# Designing a nanobody against the arsenate reductase like protein of Spirochaeta thermophila

The target, arsenate reductase like protein: MVCIWRCEVNIIVYGTRKCRNTQKAIRFFKERRIPVQFFDLTERPFSPGEARKIAQALGNDVIDTESRLYRERLAFMEVSLEELLLEHPGALRTPVVREGTRITAGYVPEVWSSWFS

The starting nanobody, numbered sequentially along its chain: QVQLVESGGGSVQAGGSLRLSCAASGKTLKYATFGWFRQAPGKEREGVAALVARNGRTYYADSVKGRFTVSLDNAKNTVYLQMNSLKPEDTALYYCAAMLGTLLDEIRPSDFDYWGQGTQVTVSA

Co-folded model of the target and the binder:
């Protein structure tokens, strides 16, 4: 009964194939034999509902302030977090990792480890 | 891993105030979401308030909004629950809890992995 719930995909990794930290996150879960679903933001953006929830939960943590897109362009514009999530994946602190209702931005394996102890 | 120790419980008359403290220690506290939960006899444990350490976002149960305030002293790694205008129905065992990461939705006990031992709050009529 519990295994049925845990054997279903509970981990979604949002990011891009080019993002090194996204690659490392996928590897982190695969090495631990935890099912992971990769959601490539260059192929399909967040839905508006997802973006709204993520913006509310993570706030400015979702912004990669070191990214070229952010530093050279978006930092000078009035862009909402929701718009950034929907339209500008290159400025996001990928990976965004979700386990059910729990969520993180960036490469934080110590947090993910706590979810499966 | 996170260790949590509550203090500040006690007895008070209705209308009074108490401040609960939760001393947190461990690694990765910067990623923590802290929660206060309570359980009255014969009832399920329920969320009272929560605070996200990284961004300061707070959550409150409808029954305590405007009366309770959760806060964090980062220098002391201590989470507080200021409880004002206390009512007899606030009588419960209060728990400090923590999870690592952030929550998309409402606070639920099942999302929290680390728990204190609890501190009793008793509000007399």
């Amino acid at each position: 009964m519990v295994c049925i719930w845990r054997c279903e995909v509970n981990i979604i990794v949002y990011g891009t194939r080019k993002c090194r930290n996204t690659q490392k996150a996928i590897r982190f879960f695969k090495e631990r034999r935890i099912p992971v679903q990769f959601f490539d933001l260059t192929e399909r953006p967040f839905s508006p509902g997802e973006a709204r929830k993520i913006a509310q939960a993570l706030g400015n943590d979702v912004i990669d302030t070191e990214s070229r897109l952010y530093r050279e362009r978006l930092a000078f514009m009035e862009v909402s977090l929701e718009e950034l999530l929907l339209e500008h994946p290159g400025a996001l602190r990928t990976p965004v990792v979700r386990e059910g209702t729990r969520i993180t931005a960036g490469y934080v394996p110590e947090v993910w480890s706590s979810w499966f102890s | 891993q996170v260790q949590l120790v509550e203090s500040g419980g006690g007895s008070v008359q209705a209308g009074g105030s108490l401040r609960l403290s939760c001393a947190a220690s461990g690694k990765t506290l910067k990623y923590a979401t802290f929660g206060w939960f309570r359980q009255a006899p014969g009832k399920e444990r329920e969320g009272v308030a929560a605070l996200v350490a990284r961004n300061g976002r707070t959550y409150y149960a409808d029954s305590v909004k405007g009366r309770f305030t959760v806060s964090l002293d980062n220098a002391k790694n201590t989470v507080y629950l200021q409880m004002n205008s206390l009512k007899p129905e606030d009588t419960a065992l209060y728990y400090c809890a923590a999870m690592l990461g952030t929550l998309l939705d409402e606070i639920r006990p099942s999302d929290f992995d680390y728990w204190g031992q609890g501190t009793q709050v008793t509000v007399s009529a």

Every structure and binding effect described here is computed by a structure prediction model, and none is measured in a laboratory.

## CDR1 and the first half of CDR3

We begin with T28R+G101W. The binder's Thr28 rests against target Glu110, while its Gly101 only grazes target Ile103, Thr104 and Val111. How would binding shift with these substitutions?

Prediction: It would likely weaken greatly, so the starting design remains the running best. The model cannot place this candidate reliably. Tryptophan may not fit where glycine lies so close to the target, but either substitution could be responsible.

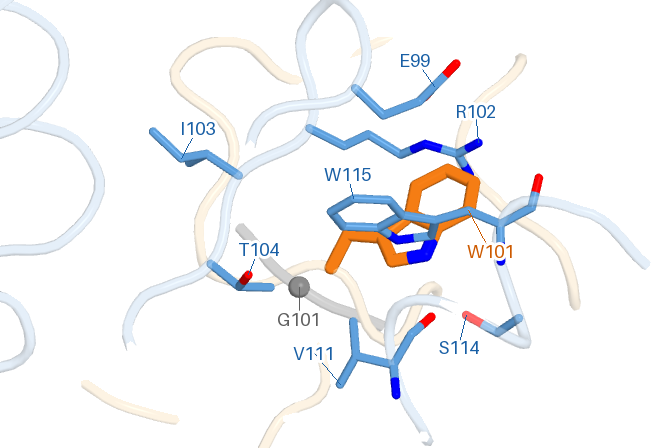
G101W laid onto the earlier pose near target Ile103, Thr104 and Val111, with the old residue gray, the new one orange and the target's residues blue. The close-ups each come from a single predicted structure, whose polar contacts are dashed; the text counts only contacts that most of the models share.

The binder's Met99 lies against target Arg102. Would M99F make the binder better?

Prediction: Probably, yes, and M99F joins the running best. Phe99 still meets that arginine, and binder Thr102 gains contact with target Leu58 and Ile103. A flat, rigid ring may suit the arginine better than flexible methionine does, helping to seat the loop.

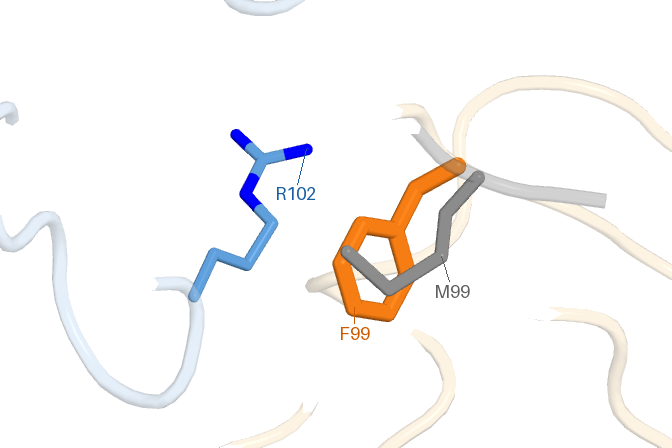
M99F beside target Arg102.

## Along the CDR3 loop

The binder's Asp111 hydrogen bonds to target Thr101 and meets target Arg102 through packing and a backbone hydrogen bond. It also sits near the target's Glu99, another negative charge. Does D111L sacrifice binding strength?

Prediction: No, strength is expected to hold about level, and the running best stays. Leu111 keeps the contacts with target Arg102 but loses the bond to target Thr101, which binder Asp105 now touches. Relief from charge repulsion may offset the lost bond.

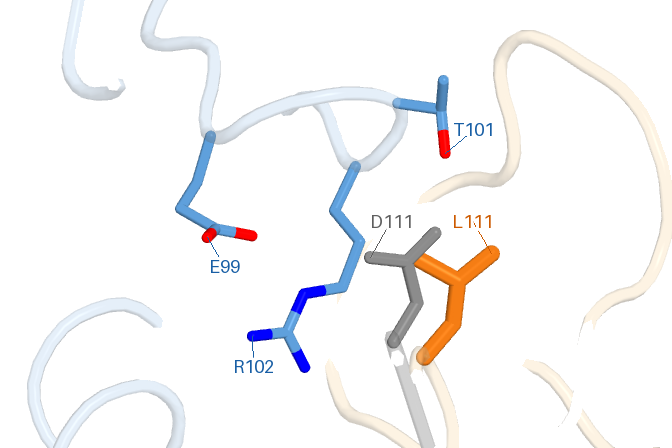
D111L with target Glu99, Thr101 and Arg102.

The binder's Leu100 touches target Val111 and Ser114 and makes a backbone hydrogen bond to Trp115. Its Leu104 nestles among target Lys53, Ile54, Arg98, Thr101 and Ile103, pairing backbones with Thr101. What would L100Y+L104Q do to binding?

Prediction: It would likely weaken it severely, and the pair is dropped. No dependable bound arrangement emerges. Polar glutamine may suit leucine's greasy pocket poorly, or tyrosine may be too bulky, and this candidate cannot separate the two.

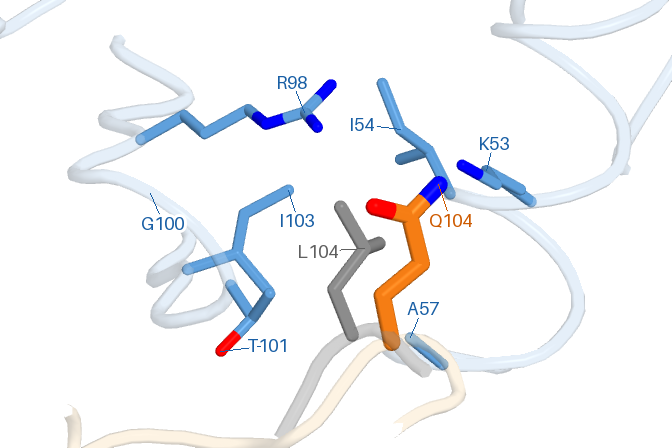
L104Q laid onto the earlier pose among target Lys53, Ile54, Arg98 and Ile103.

The binder's Thr102 touches target Ala57, Leu58 and Ile103, sharing a backbone hydrogen bond with the last. Would T102S improve the binder?

Prediction: Probably not; it looks unchanged, so threonine stays. Serine loses the packing but keeps the backbone bond, and binder Asp105 picks up target Thr101. Threonine's methyl group therefore seems dispensable.

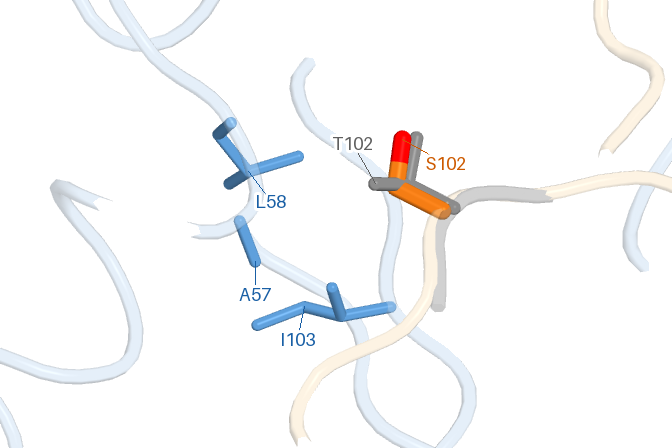
T102S beside target Ala57, Leu58 and Ile103.

At the end of CDR3, the binder's Tyr114 only brushes target Ser114. Does Y114R cost binding strength?

Prediction: Yes, modelled strength falls, and tyrosine is retained. Arg114 makes no lasting contact with the target. So little contact is lost that the interface does not explain the decline.

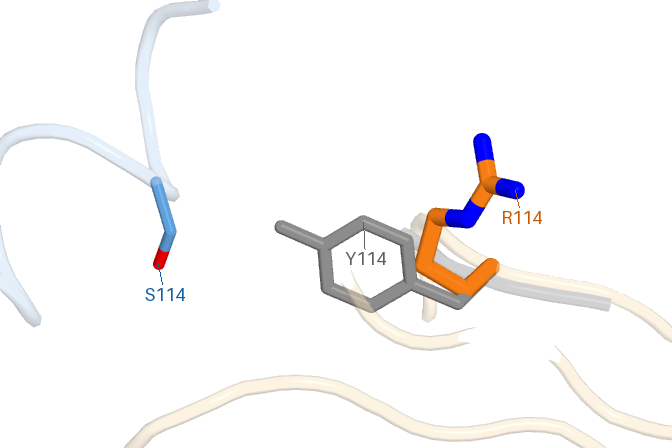
The binder's Y114R near target Ser114.

Return to binder Leu104, in the pocket formed by target Lys53, Ile54, Arg98, Thr101 and Ile103. How would binding respond to L104I?

Prediction: It would probably not shift, and leucine stays. Isoleucine keeps the same partners and adds target Ala57, while binder Asp105 touches target Thr101. The pocket appears to accept either shape of a hydrophobic side chain this size.

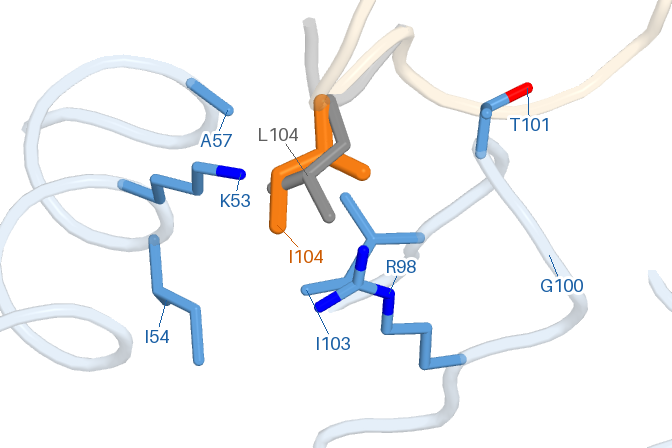
L104I among target Lys53, Ile54, Ala57, Arg98 and Ile103.

G101D+L104Y replaces that same pocket leucine, along with the binder glycine that skims target Ile103, Thor104 and Val111. Would the pair make a better binder?

Prediction: Probably not; it looks far worse and is set aside. The model finds no convincing way to dock it. Aspartate may bury a charge in a tight space, and tyrosine may overfill the pocket, though neither is tested alone.

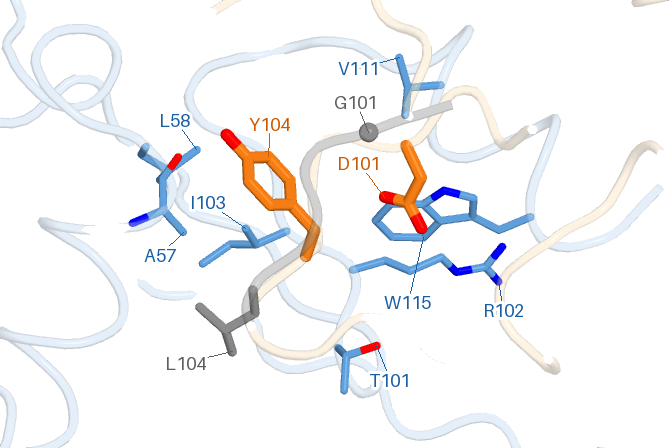
G101D+L104Y laid onto the earlier pose near target Ala57, Thr101, Ile103 and Val111.

The binder's Asp111 still bonds to target Thr101 and Arg102, close to the like charge of target Glu99. Does D111S sacrifice binding strength?

Prediction: No, computed strength improves, and D111S is carried forward with M99F. Serine keeps both hydrogen bonds and the packing against target Arg102 while shedding the charge. Leucine also removes the charge but forfeits the bond to target Thr101, which plausibly explains why only serine comes out ahead.

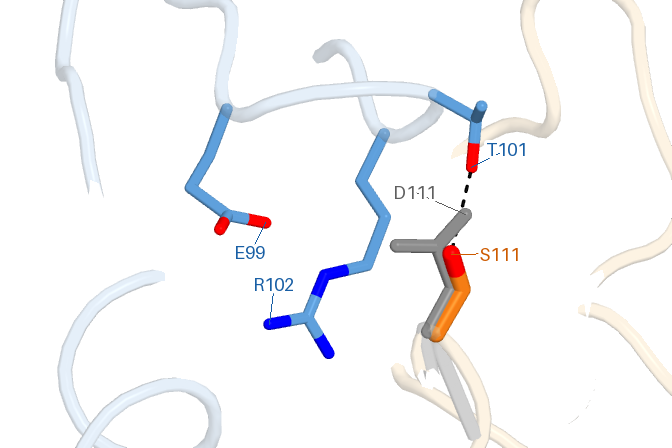
D111S with target Glu99, Thr101 and Arg102.

## Around the target's Ala57 and Leu58

The binder's Thr102 leans on target Ala57, Leu58 and Ile103, and its Arg108 on target Thr101. How would binding shift if the binder took on T102N+R108K?

Prediction: It would probably strengthen, and both substitutions enter the running best. Asn102 hydrogen bonds to the backbone of target Ala57 while keeping the contacts with Leu58 and Ile103. Lys108 touches target Thr101 as arginine did. The new bond is an appealing explanation, but the gain belongs to the pair.

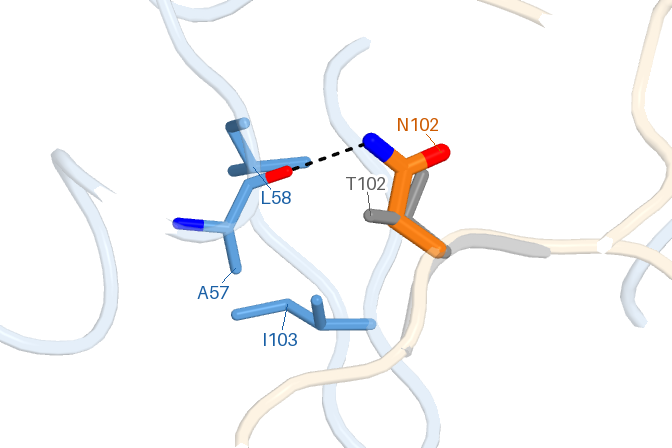
T102N beside target Ala57, Leu58 and Ile103.

In CDR2, the binder's Asn55 also hydrogen bonds to the backbone of target Ala57. Would N55Y make the binder better?

Prediction: Probably not; it looks much worse, so Asn55 stays. Tyrosine gives up that bond, lies across target Leu58, Gly59 and Asp61, and hydrogen bonds to Asp61. These new contacts apparently cannot replace a short side chain's hold on the backbone.

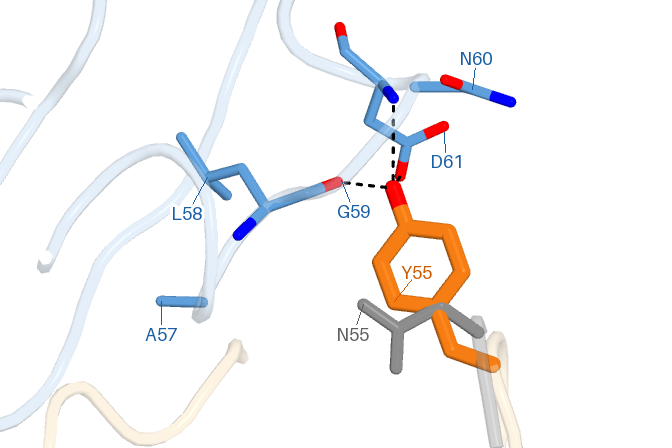
N55Y near target Ala57, Leu58, Gly59 and Asp61.

The binder's Asn102 bonds to target Ala57 and lies against Leu58 and Ile103, while its neighbor Leu103 hardly reaches target Ala57 and Thr101. Does N102V+L103F give up binding strength?

Prediction: Yes, strength is expected to drop, and neither substitution is kept. Val102 packs on the same target residues and still pairs backbones with Ile103, but its side chain cannot hydrogen bond. Binder Phe103 remains peripheral, and binder Arg57 gains contact with target Ala57. The lost bond may be the cause, although phenylalanine could contribute.

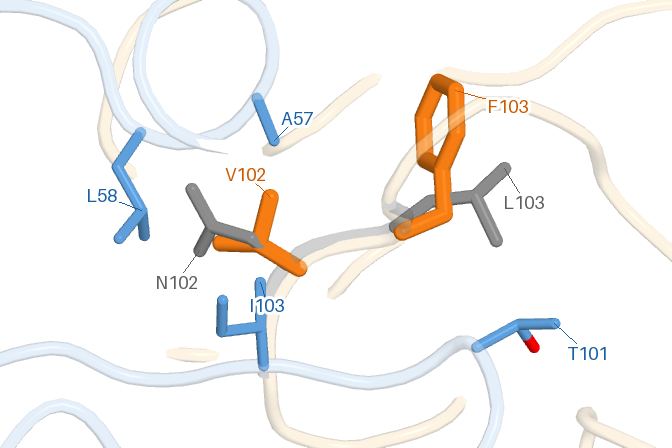
N102V+L103F with target Ala57, Leu58, Thr101 and Ile103.

## The two contacting leucines of CDR3

The binder's Leu100 sits against target Val111 and Ser114, with a backbone hydrogen bond to Trp115. Which way would L100R move binding?

Prediction: It would likely weaken, leaving the running best as it is. Arginine holds on to target Val111 and Trp115 but loses Ser114, and binder Tyr31 loses its packing and hydrogen bond with target Glu110. A long, charged side chain here seems to disturb the adjacent CDR1 contact.

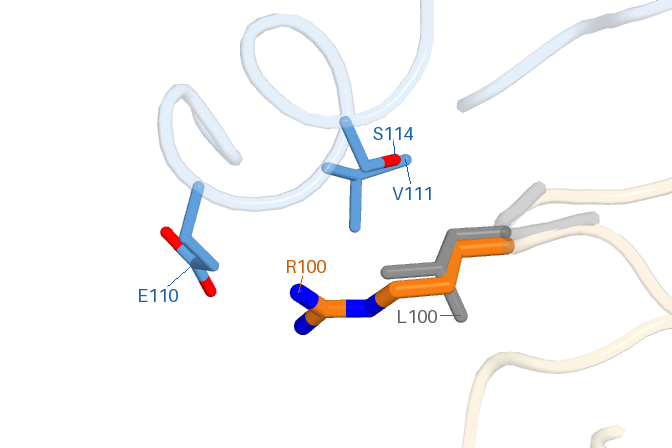
L100R near target Glu110, Val111 and Ser114.

The binder's Arg57 rests on target Gln56, and its Leu104 fills the pocket bordered by target Lys53, Ile54 and Arg98. Would R57Q+L104K be an improvement?

Prediction: Probably not; it looks far worse and is discarded. Gln57 scarcely reaches target Gln56. Lys104 keeps the backbone bond but loses target Ile54 and brings a positive charge near target Lys53 and Arg98. Repulsion is a likely cause, though the CDR2 substitution may share the blame.

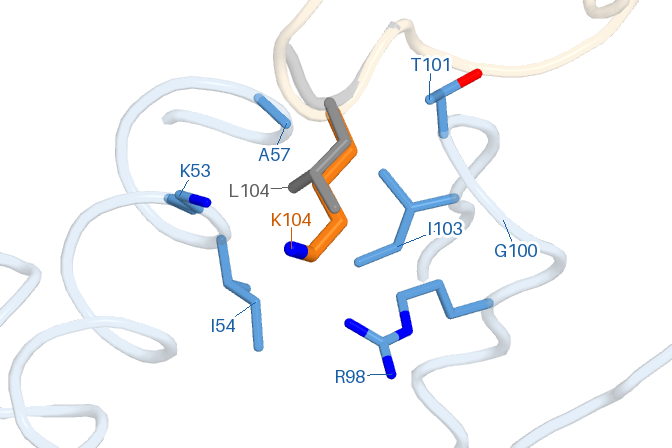
L104K among target Lys53, Ile54, Arg98 and Ile103.

L104I now comes up again, on a running best that has since acquired D111S and T102N+R108K. Binder Leu104 has the same pocket partners as before. Does the substitution sacrifice strength in this setting?

Prediction: No, modelled strength is preserved, and leucine again stays. Isoleucine adds target Ala57. Binder Asp105 gains packing with target Lys53 and a salt bridge to target Arg98, while binder Arg54 approaches the like charge of target Arg93. Together these shifts bring no evident advantage.

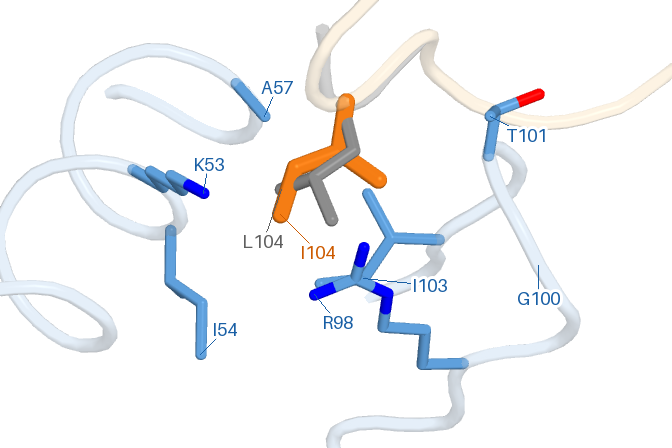
L104I with target Lys53, Ile54, Ala57, Arg98 and Thr101.

## Where CDR3 meets the target's Ile103

The binder's Asn102 reaches the backbone of target Ala57 with its side chain and also touches target Leu58 and Ile103. How would binding change with N102Y?

Prediction: It would probably stay about level, so asparagine remains. Tyrosine keeps the packing and the backbone pairing with target Ile103, and trades the bond to target Ala57 for one to target Asp61. At this position, one polar contact seems able to stand in for another.

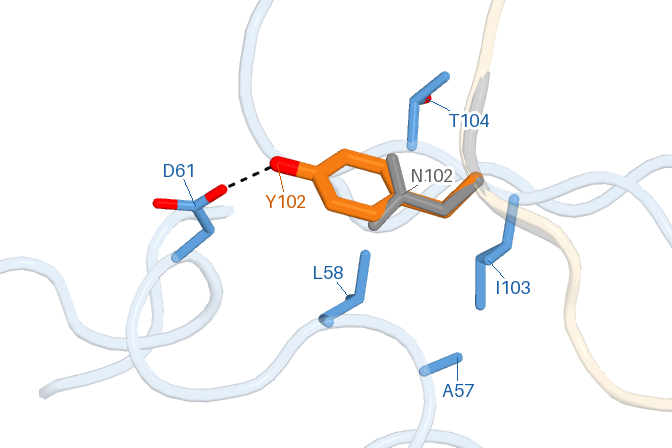
N102Y near target Ala57, Leu58, Asp61 and Ile103.

Consider Asn102 of the binder again, with its hydrogen bonds to target Ala57 and Ile103 and its contact with Leu58. Would N102P make the binder better?

Prediction: Probably not; it looks far worse and is not adopted. The model cannot settle on a bound position. Proline lacks a backbone amide hydrogen and restricts the loop's shape, so it probably breaks the pairing with target Ile103 that every other residue tried here preserves.

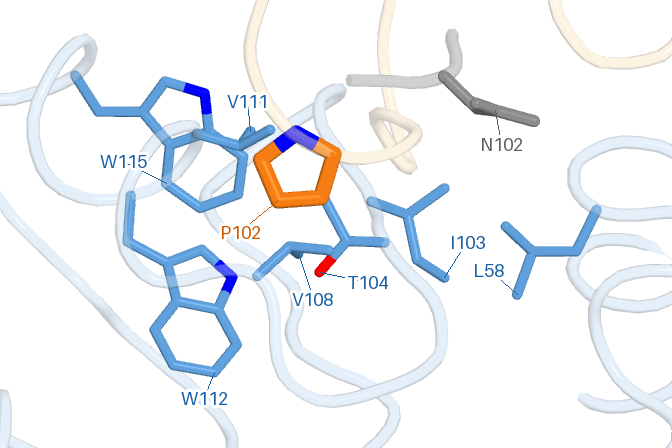
N102P laid onto the earlier pose near target Leu58, Ile103 and Thr104.

## The whole interface

The best design carries M99F+T102N+R108K+D111S. It is predicted to bind far better than the starting nanobody, and its interface is modelled with confidence.

Its sequence: QVQLVESGGGSVQAGGSLRLSCAASGKTLKYATFGWFRQAPGKEREGVAALVARNGRTYYADSVKGRFTVSLDNAKNTVYLQMNSLKPEDTALYYCAAFLGNLLDEIKPSSFDYWGQGTQVTVSA

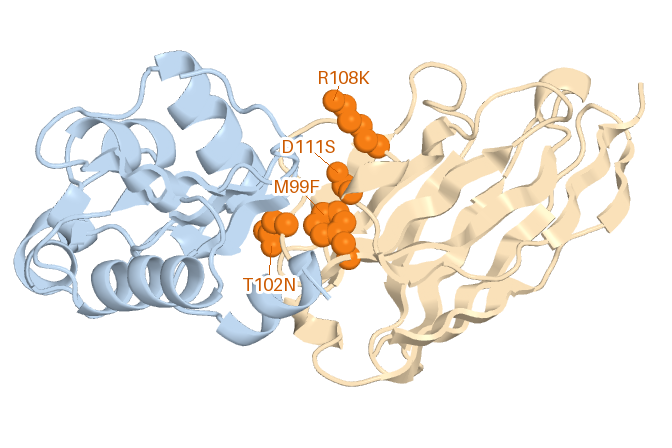
The final complex, with the target pale blue, the binder pale orange and the side chains that differ from the start as orange spheres.

The predictions favor a CDR3 that pairs backbones with the target, binder position 102 with target Ile103 and binder position 104 with target Thr101. At 104 they favor leucine or isoleucine. At 102 they favor a side chain able to hydrogen bond, with asparagine and tyrosine faring alike. The loop also does best with phenylalanine at 99, leucine at 100 and a small, neutral, polar serine at 111.

Around this core, the favored design keeps binder Asn55 on the backbone of target Ala57 and binder Tyr31 against target Glu110. Binder Arg54, Asp105 and Asp113 form modelled salt bridges with target Asp61, Lys53 and Arg102, respectively, although no candidate tests their worth.

In the binder, the predictions argue against proline at 102, tyrosine at 55 and arginine at 100 or 114. Less firmly, because the evidence comes from paired substitutions, they discourage bulk or charge in place of Gly101, and polar, positive or aromatic side chains at 104.